# Side-chain swaps in an antibody Fv directed at YedF

The target is the sulfurtransferase-like selenium metabolism protein YedF from Proteinivoraceae, or one domain of it: MKTIDNSNLACPQPVINTKKAIEQGLPVISIVDNEIAKENVLKLCNKMGVEAKVDIKSSKFEIFISGVRGIVDHKVSDLEGVYLITSKVMGKGDDKLGEALMKAFIYTLSQREQAPRKIMLLNSGVFLAAENSQVISQLEEMKGKGTDITSCGTCLDFYQLEDKLAVGSVTNMYDIVENLATEKVITI

The starting binder is an antibody Fv: VH: QVQLVQSGAEVKKPGSSVKVSCKASGYTFTSFAISWVRQAPGQGLEYLGYIDVKDGSTNYNEKFKGRVTITADKSTSTAYMELSSLRSEDTAVYYCARSLLDDFLGPSLSVWGQGTMVTVSS VL: DVVMTQSPLSLPVTLGQPASISCRSSQSLLNEFGWTGLNWFQQRPGQSPRRLIYKVSNRDSGVPDRFSGSGSGTDFTLKISRVEAEDVGVYYCMQNLHWPPTFGQGTKLEIK

This is the structural model for those sequences.
Amino acid sequence: MKTIDNSNLACPQPVINTKKAIEQGLPVISIVDNEIAKENVLKLCNKMGVEAKVDIKSSKFEIFISGVRGIVDHKVSDLEGVYLITSKVMGKGDDKLGEALMKAFIYTLSQREQAPRKIMLLNSGVFLAAENSQVISQLEEMKGKGTDITSCGTCLDFYQLEDKLAVGSVTNMYDIVENLATEKVITI
Amino acid sequence: QVQLVQSGAEVKKPGSSVKVSCKASGYTFTSFAISWVRQAPGQGLEYLGYIDVKDGSTNYNEKFKGRVTITADKSTSTAYMELSSLRSEDTAVYYCARSLLDDFLGPSLSVWGQGTMVTVSS
Amino acid sequence: DVVMTQSPLSLPVTLGQPASISCRSSQSLLNEFGWTGLNWFQQRPGQSPRRLIYKVSNRDSGVPDRFSGSGSGTDFTLKISRVEAEDVGVYYCMQNLHWPPTFGQGTKLEIK
């Protein structure tokens, strides 16, 4: 059993800390010292489908978080979204801005609650997974969460990156088309 | 880094079979095809076939169809070539070679194993 | 099968001098997408082949820039701008557009 003391923490920290503890394993006791934090933790528990009971002790709320209230499987398959990234720059326009936007996009994507199920890198997008990319650590973080990161083999060959792929594996046009034809693919 | 390490030399009788292994390391095995090429003593190079490690599909040079079988074991990162009904003309060094998956061209043989001498004599 | 014909088959070269190897194919090696399936390999004495150049002119990582490839259609050339002692060996062209891939006969480069 893990007990987390969220006393004297401002929003949204009690919710963030409690969520991380739930993800590490139940049961969890989350201690908060105000009504707003209590309600926000209870809303988190409801959204996550876990059972919560509140006990008031010494002017604090002890929130005992136990097993699943019902069977909710979407957290077990916590990967969502299939992405096709077609360039090392995001958007058309200034390339310096586009590179900065792509870096921001990849960072933000890596910090989402649900990691992508698959990222397919195409054309100059393959540079994002190659040596010296500024986003290697973010891509590795997502891969560690189960994201399938793939780079177009023809594109790697064109840019002379065959031996310089730092993250993920190689895919081909057949696999890319199968995903585009059978999945809801978000193109960047 | 990237290495293909093959099994040791073999001496075989005509009519028998040989199975040569090719252990891959230093890269994602399922991202590449493994080809087999041979070189008879003092001669040039002859392409036998390949396996796409990702889906297990194979393609063989028609000259060897029916005698050559190429397989891969993803769990050990090892490809195999088996040549049956051996003849003295099959005496050669057998190479495995890696090719990046390419949508426009066939195998390009970017990295080679050290070779396996197979001698067929009666 | 596509026949690949190399010339010369034997190439004695003085150290520091240029060398040039010709490769001709019995069919065009240009595909409908504009890529040409012509590759060059070096086999040093007692060693396995090593790819030097792919898609006519793309030098592999670690290959010295004194090696260059050129050509189109059916006629291709490998050039070594200044031959060094380590360049001794047999050079093969290979086509990988038409099934099955096929090699030239090899050109043996020697220092005279």

Numbering is sequential along each chain shown. Binder residues carry H: for the heavy chain or L: for the light chain, and target residues have no prefix. Every structure and every statement about binding is a prediction from a modelled interface, not a measurement.

The site comprises a helix bearing Gly153, Thr154, Leu156, Asp157 and Phe158, a loop with Gln160, Glu162 and Asp163, and a strand through Ser169 and Val170 that leads to Met173. CDR-H1 lies against the strand, CDR-H3 spans the helix and the acidic loop, and the light chain meets Asp157 and Glu162. Each variant is compared with the template, the best design up to that point.

## H:p.Asp103Leu

The thing to know about H:p.Asp103Leu is that it greatly weakens the predicted interaction. In CDR-H3, H:Asp103 hydrogen-bonds to Thr154 through both backbone and side chain, and it rests against Met173 while bonding to that residue's backbone. Leucine is similar in size but has no polar side-chain atoms, which may be why the variant cannot be placed reliably on the target. The template is retained.

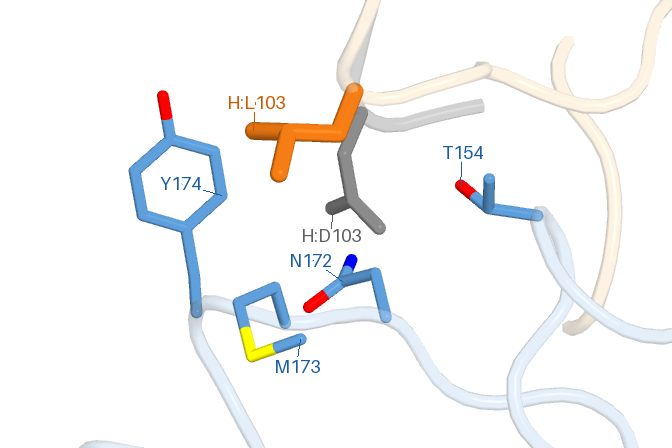
H:p.Asp103Leu, with the old side chain gray, the new one orange, and target residues Thr154, Asn172, Met173 and Tyr174 blue. Dashes in these pictures mark polar contacts in a single prediction; some don't hold up in repeat predictions, and the text doesn't count them.

## H:p.Asp103Ser

Taken on its own, H:p.Asp103Ser appears to disfavor binding in the model, and it is not kept. No dependable binding geometry emerges. Serine can form hydrogen bonds, but its short, neutral side chain probably cannot link Thr154 and Met173 as the carboxylate does.

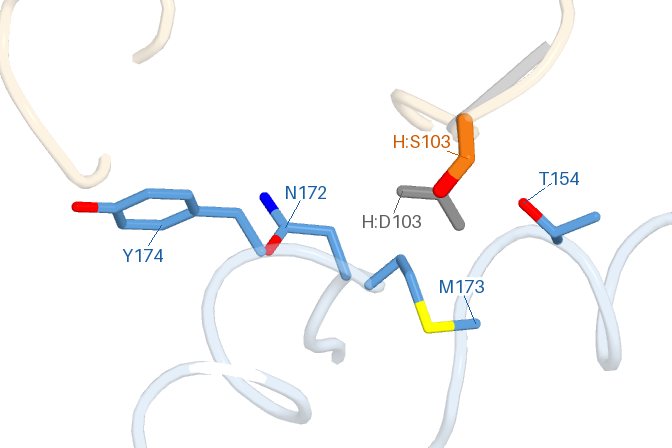
H:p.Asp103Ser laid onto the template's pose, beside Thr154, Asn172, Met173 and Tyr174.

## L:p.Arg59Asn

Built from the same template, the L:p.Arg59Asn variant is predicted to bind about equally well. Both residues only graze Gln160 from CDR-L2, so the arginine's charge seems to contribute little. The template keeps arginine.

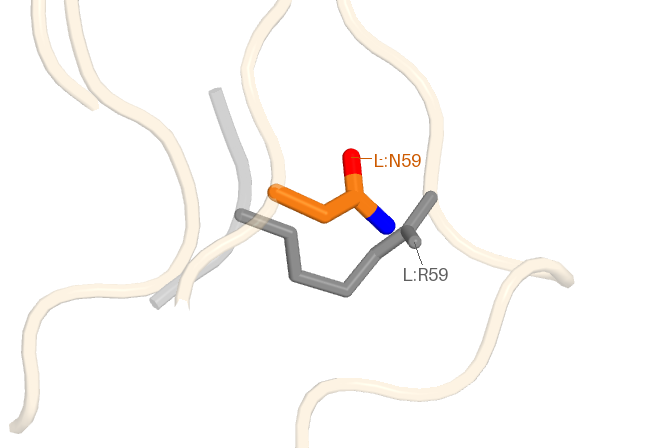
L:p.Arg59Asn, with no target residue near enough to be drawn.

## H:p.Ser31Trp

With H:p.Ser31Trp, the binder's predicted hold loosens sharply. H:Ser31 in CDR-H1 sits against Val170 and hydrogen-bonds to its backbone, whereas the variant finds no convincing placement. The indole is probably too bulky for a position so close to the strand, and the swap is dropped.

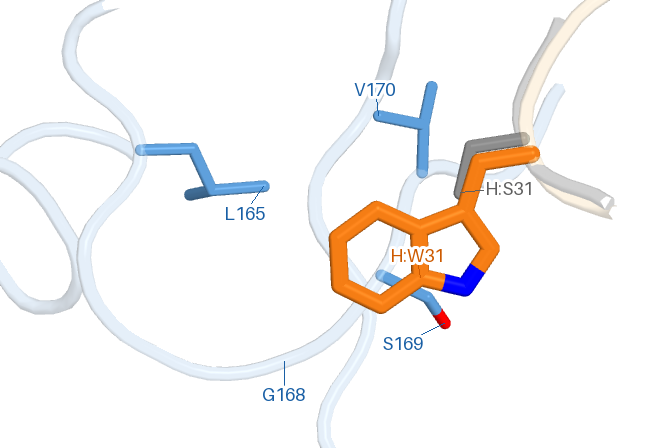
H:p.Ser31Trp laid onto the template's pose, beside Leu165, Gly168, Ser169 and Val170.

## H:p.Thr28Val/H:p.Ser31Asn

The H:p.Thr28Val/H:p.Ser31Asn form is predicted to grip the target more tightly, and it becomes the template. H:Val28 gives up the threonine's contact with Ser169, while H:Asn31 lies against both Ser169 and Val170 and preserves the bond to the Val170 backbone. A modestly larger polar residue may fit the strand better, although neither swap is tested alone.

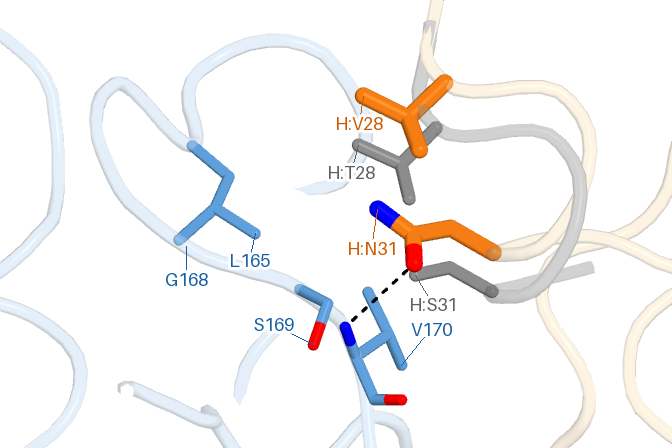
H:p.Thr28Val/H:p.Ser31Asn with Leu165, Gly168, Ser169 and Val170.

## H:p.Ser110Gln

The main point about H:p.Ser110Gln is that it weakens the computed interaction. H:Ser110 in CDR-H3 hydrogen-bonds to Glu162. The longer glutamine bonds to Asp163 instead, and the salt bridge between H:Arg98 and Glu162 disappears. One new bond apparently does not repay two losses at Glu162, so serine stays.

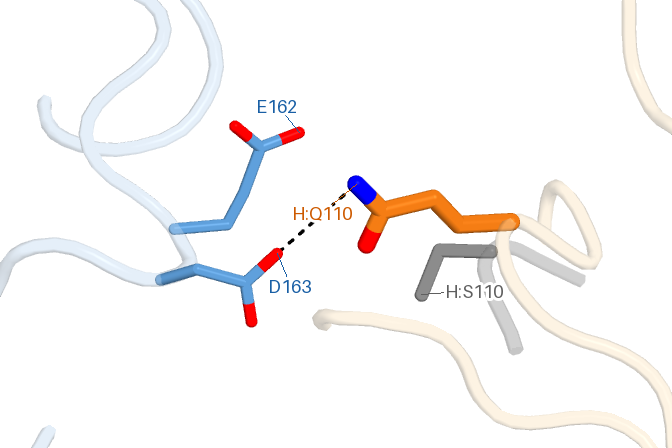
H:p.Ser110Gln with Glu162 and Asp163.

## H:p.Asn31Gln/H:p.Leu101Glu

Taken as a pair, H:p.Asn31Gln/H:p.Leu101Glu appears to disfavor modelled binding strongly, and neither swap is kept. The variant has no trustworthy pose. Glutamine may overreach the Val170 backbone, while glutamate brings negative charge toward an acidic site at a CDR-H3 position where leucine only brushes Gly153 and Thr154. Either or both could be responsible.

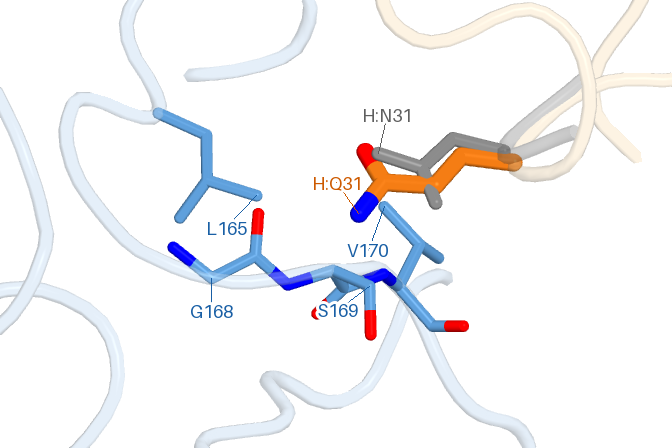
H:p.Asn31Gln laid onto the template's pose, beside Leu165, Gly168, Ser169 and Val170.

## H:p.Phe104Ile

The H:p.Phe104Ile variant, built from the template, is predicted to be much the weaker binder. H:Phe104 in CDR-H3 rests on Thr154, and with isoleucine the arrangement of the complex becomes uncertain. A branched aliphatic side chain may be a poor substitute for the flat ring, which is retained.

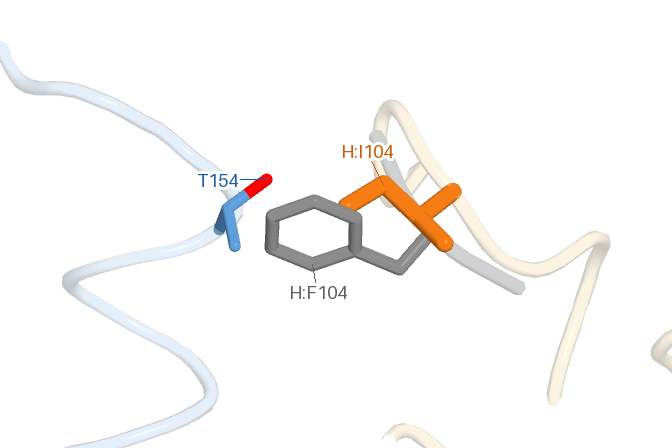
H:p.Phe104Ile with Thr154.

## L:p.Lys55Glu

With L:p.Lys55Glu, the expected hold on the target loosens greatly. L:Lys55 in CDR-L2 forms a salt bridge with Asp157, and the variant lacks a well-defined pose. Reversing the charge presumably turns attraction into repulsion, and lysine stays.

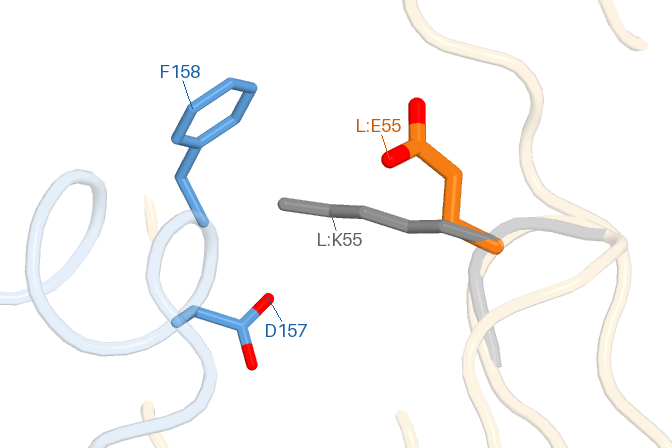
L:p.Lys55Glu laid onto the template's pose, beside Asp157 and Phe158.

## H:p.Phe104Leu/L:p.Asn58Ile

The H:p.Phe104Leu/L:p.Asn58Ile form grips less tightly in the prediction and is set aside. H:Leu104 still contacts Thr154, and L:Ile58 in CDR-L2 settles against Gln160, which asparagine scarcely reaches. However, H:Asp103 loses a hydrogen bond to Thr154. The phenylalanine may help position its neighbour, though the effects of the two swaps cannot be separated.

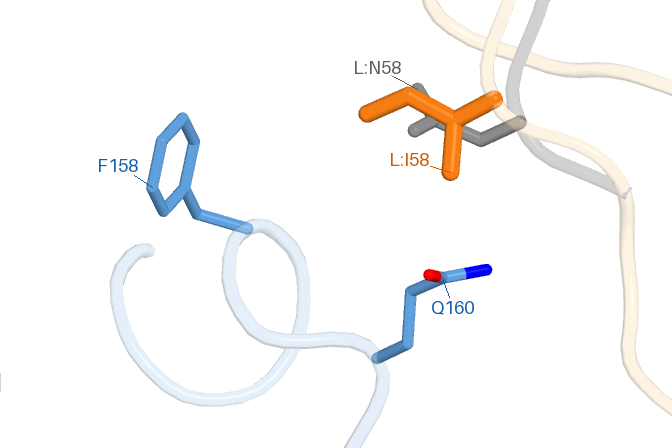
L:p.Asn58Ile with Phe158 and Gln160.

## L:p.Asn58Thr

The thing to know about L:p.Asn58Thr is that it strengthens the predicted interaction, and it enters the template. Threonine turns a marginal contact with Gln160 into close packing, and H:Leu100 gains a contact with Leu156. The compact, branched side chain may help the binder seat more snugly.

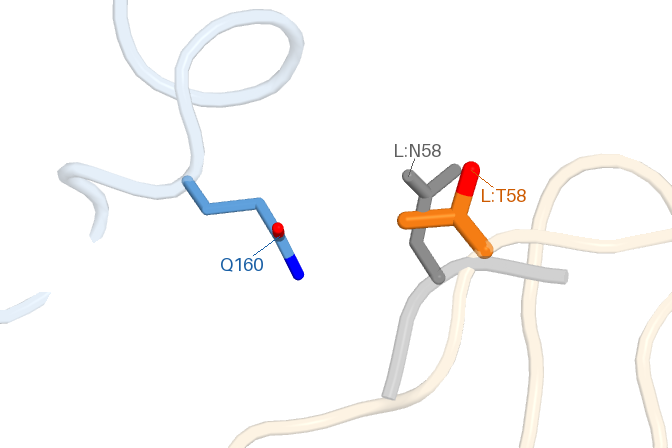
L:p.Asn58Thr with Gln160.

## L:p.Trp35Phe

Taken on its own, L:p.Trp35Phe appears roughly neutral for computed binding. L:Trp35 in CDR-L1 leans on Phe158, whereas the smaller ring makes no consistent target contact. That aromatic pairing therefore seems dispensable, although the template keeps tryptophan.

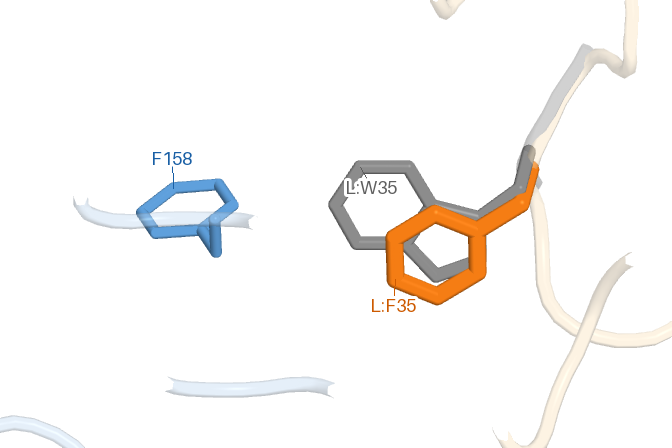
L:p.Trp35Phe with Phe158.

## H:p.Asp103Phe/L:p.Arg59Lys

Derived from the template, the H:p.Asp103Phe/L:p.Arg59Lys variant is predicted to be a far weaker binder and is discarded. H:Phe103 still touches Met173 but makes none of the aspartate's hydrogen bonds. L:Lys59 preserves the bond that the arginine's backbone makes to Gln160 in this template. Together with the earlier single swaps, this points to H:103 as the likelier cause.

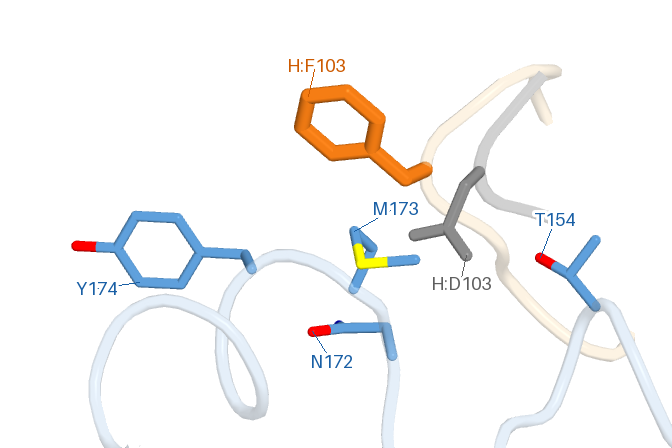
H:p.Asp103Phe with Thr154, Asn172, Met173 and Tyr174.

## H:p.Ser110Asp/L:p.Thr58Ile

With H:p.Ser110Asp/L:p.Thr58Ile, the modelled hold loosens severely, and the template stands. H:Asp110 replaces a hydrogen bond with a negative charge beside Glu162 and Asp163. The binder shifts, H:Arg98 loses its salt bridge to Glu162, and L:Ile58 only skims Gln160. Charge repulsion is a plausible cause, but the loss of threonine may contribute.

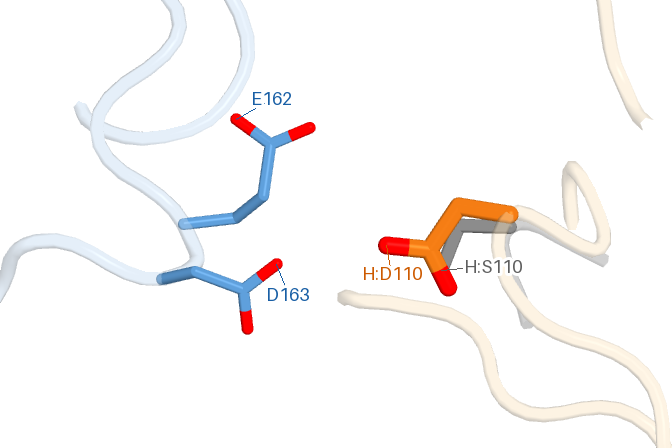
H:p.Ser110Asp with Glu162 and Asp163.

## H:p.Phe32Lys

The H:p.Phe32Lys form is expected to grip far less tightly and is not carried forward. H:Phe32 in CDR-H1 lies against Glu162. Lysine keeps that contact, bonds to the Glu162 backbone and forms a salt bridge with Asp163, which H:Val2 now also touches. H:Leu100, however, leaves Leu156. These contacts do not readily explain so large a decline; the cost of partly burying a charge is one possibility.

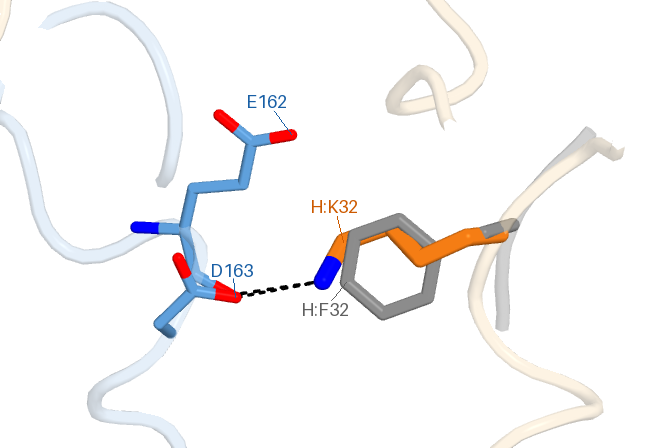
H:p.Phe32Lys with Glu162 and Asp163.

## H:p.Asp102Ile

The main point about H:p.Asp102Ile is that it strengthens the predicted interaction, and it joins the template. H:Asp102 in CDR-H3 touches Thr154 but holds its carboxylate near that of Asp157. Isoleucine lies across Gly153, Thr154 and Asp157, and L:Trp35 gains a contact with Thr154. Relief of repulsion and broader packing on the helix probably both help.

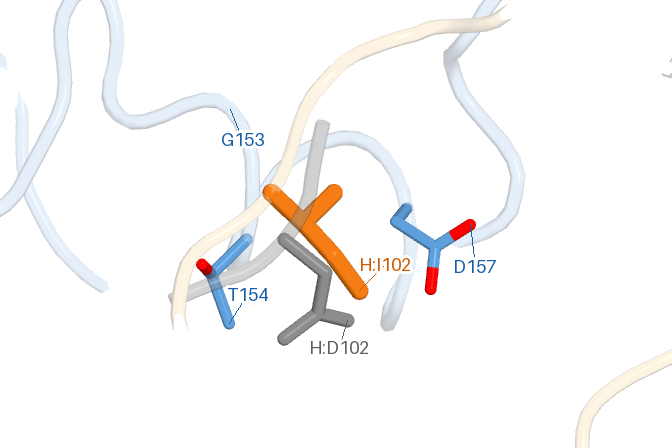
H:p.Asp102Ile with Gly153, Thr154 and Asp157.

## H:p.Thr28Val/H:p.Ser31Asn/H:p.Asp102Ile/L:p.Asn58Thr

The best design of the series combines these four swaps: VH: QVQLVQSGAEVKKPGSSVKVSCKASGYVFTNFAISWVRQAPGQGLEYLGYIDVKDGSTNYNEKFKGRVTITADKSTSTAYMELSSLRSEDTAVYYCARSLLIDFLGPSLSVWGQGTMVTVSS VL: DVVMTQSPLSLPVTLGQPASISCRSSQSLLNEFGWTGLNWFQQRPGQSPRRLIYKVSTRDSGVPDRFSGSGSGTDFTLKISRVEAEDVGVYYCMQNLHWPPTFGQGTKLEIK

It is predicted to bind far better than the starting Fv, and its interface is modelled with confidence. Along the strand, H:Asn31 bonds to the backbones of Gly168 and Val170, and H:Lys54 in CDR-H2 also bonds to the Val170 backbone.

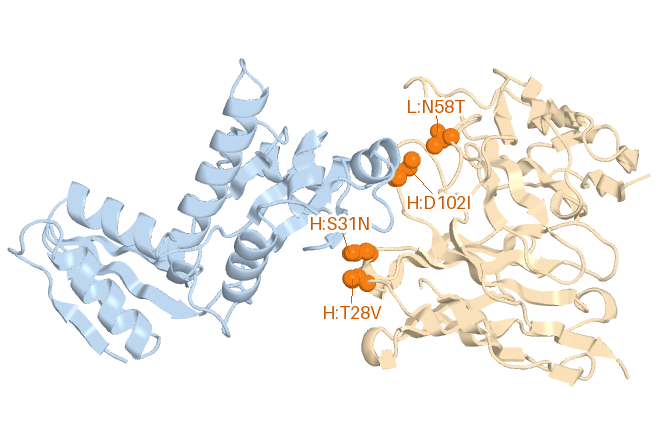
The whole final complex, with the target pale blue, the binder pale orange and the side chains that differ from the start as orange spheres.

At the helix, the predictions favor a hydrogen-bonding aspartate at H:103, flanked by a hydrophobic residue at H:102 and phenylalanine at H:104, with leucine at H:100 reaching across to the strand. The target's acidic residues are best met by the positive charges of L:Lys55 and H:Arg98, the small hydroxyl of H:Ser110 and the ring of H:Phe32. Compact polar residues suit the edges, with asparagine at H:31 (tested alongside H:Val28) and threonine at L:58, while L:35 and L:59 tolerate the single swaps tried.

The predictions argue against negative charge facing Asp157, Glu162 or Asp163, against bulk at H:31, and against replacing H:Asp103 or H:Phe104. Acidic as the site is, they also favor keeping the aromatic packing at H:32 over adding a salt bridge there.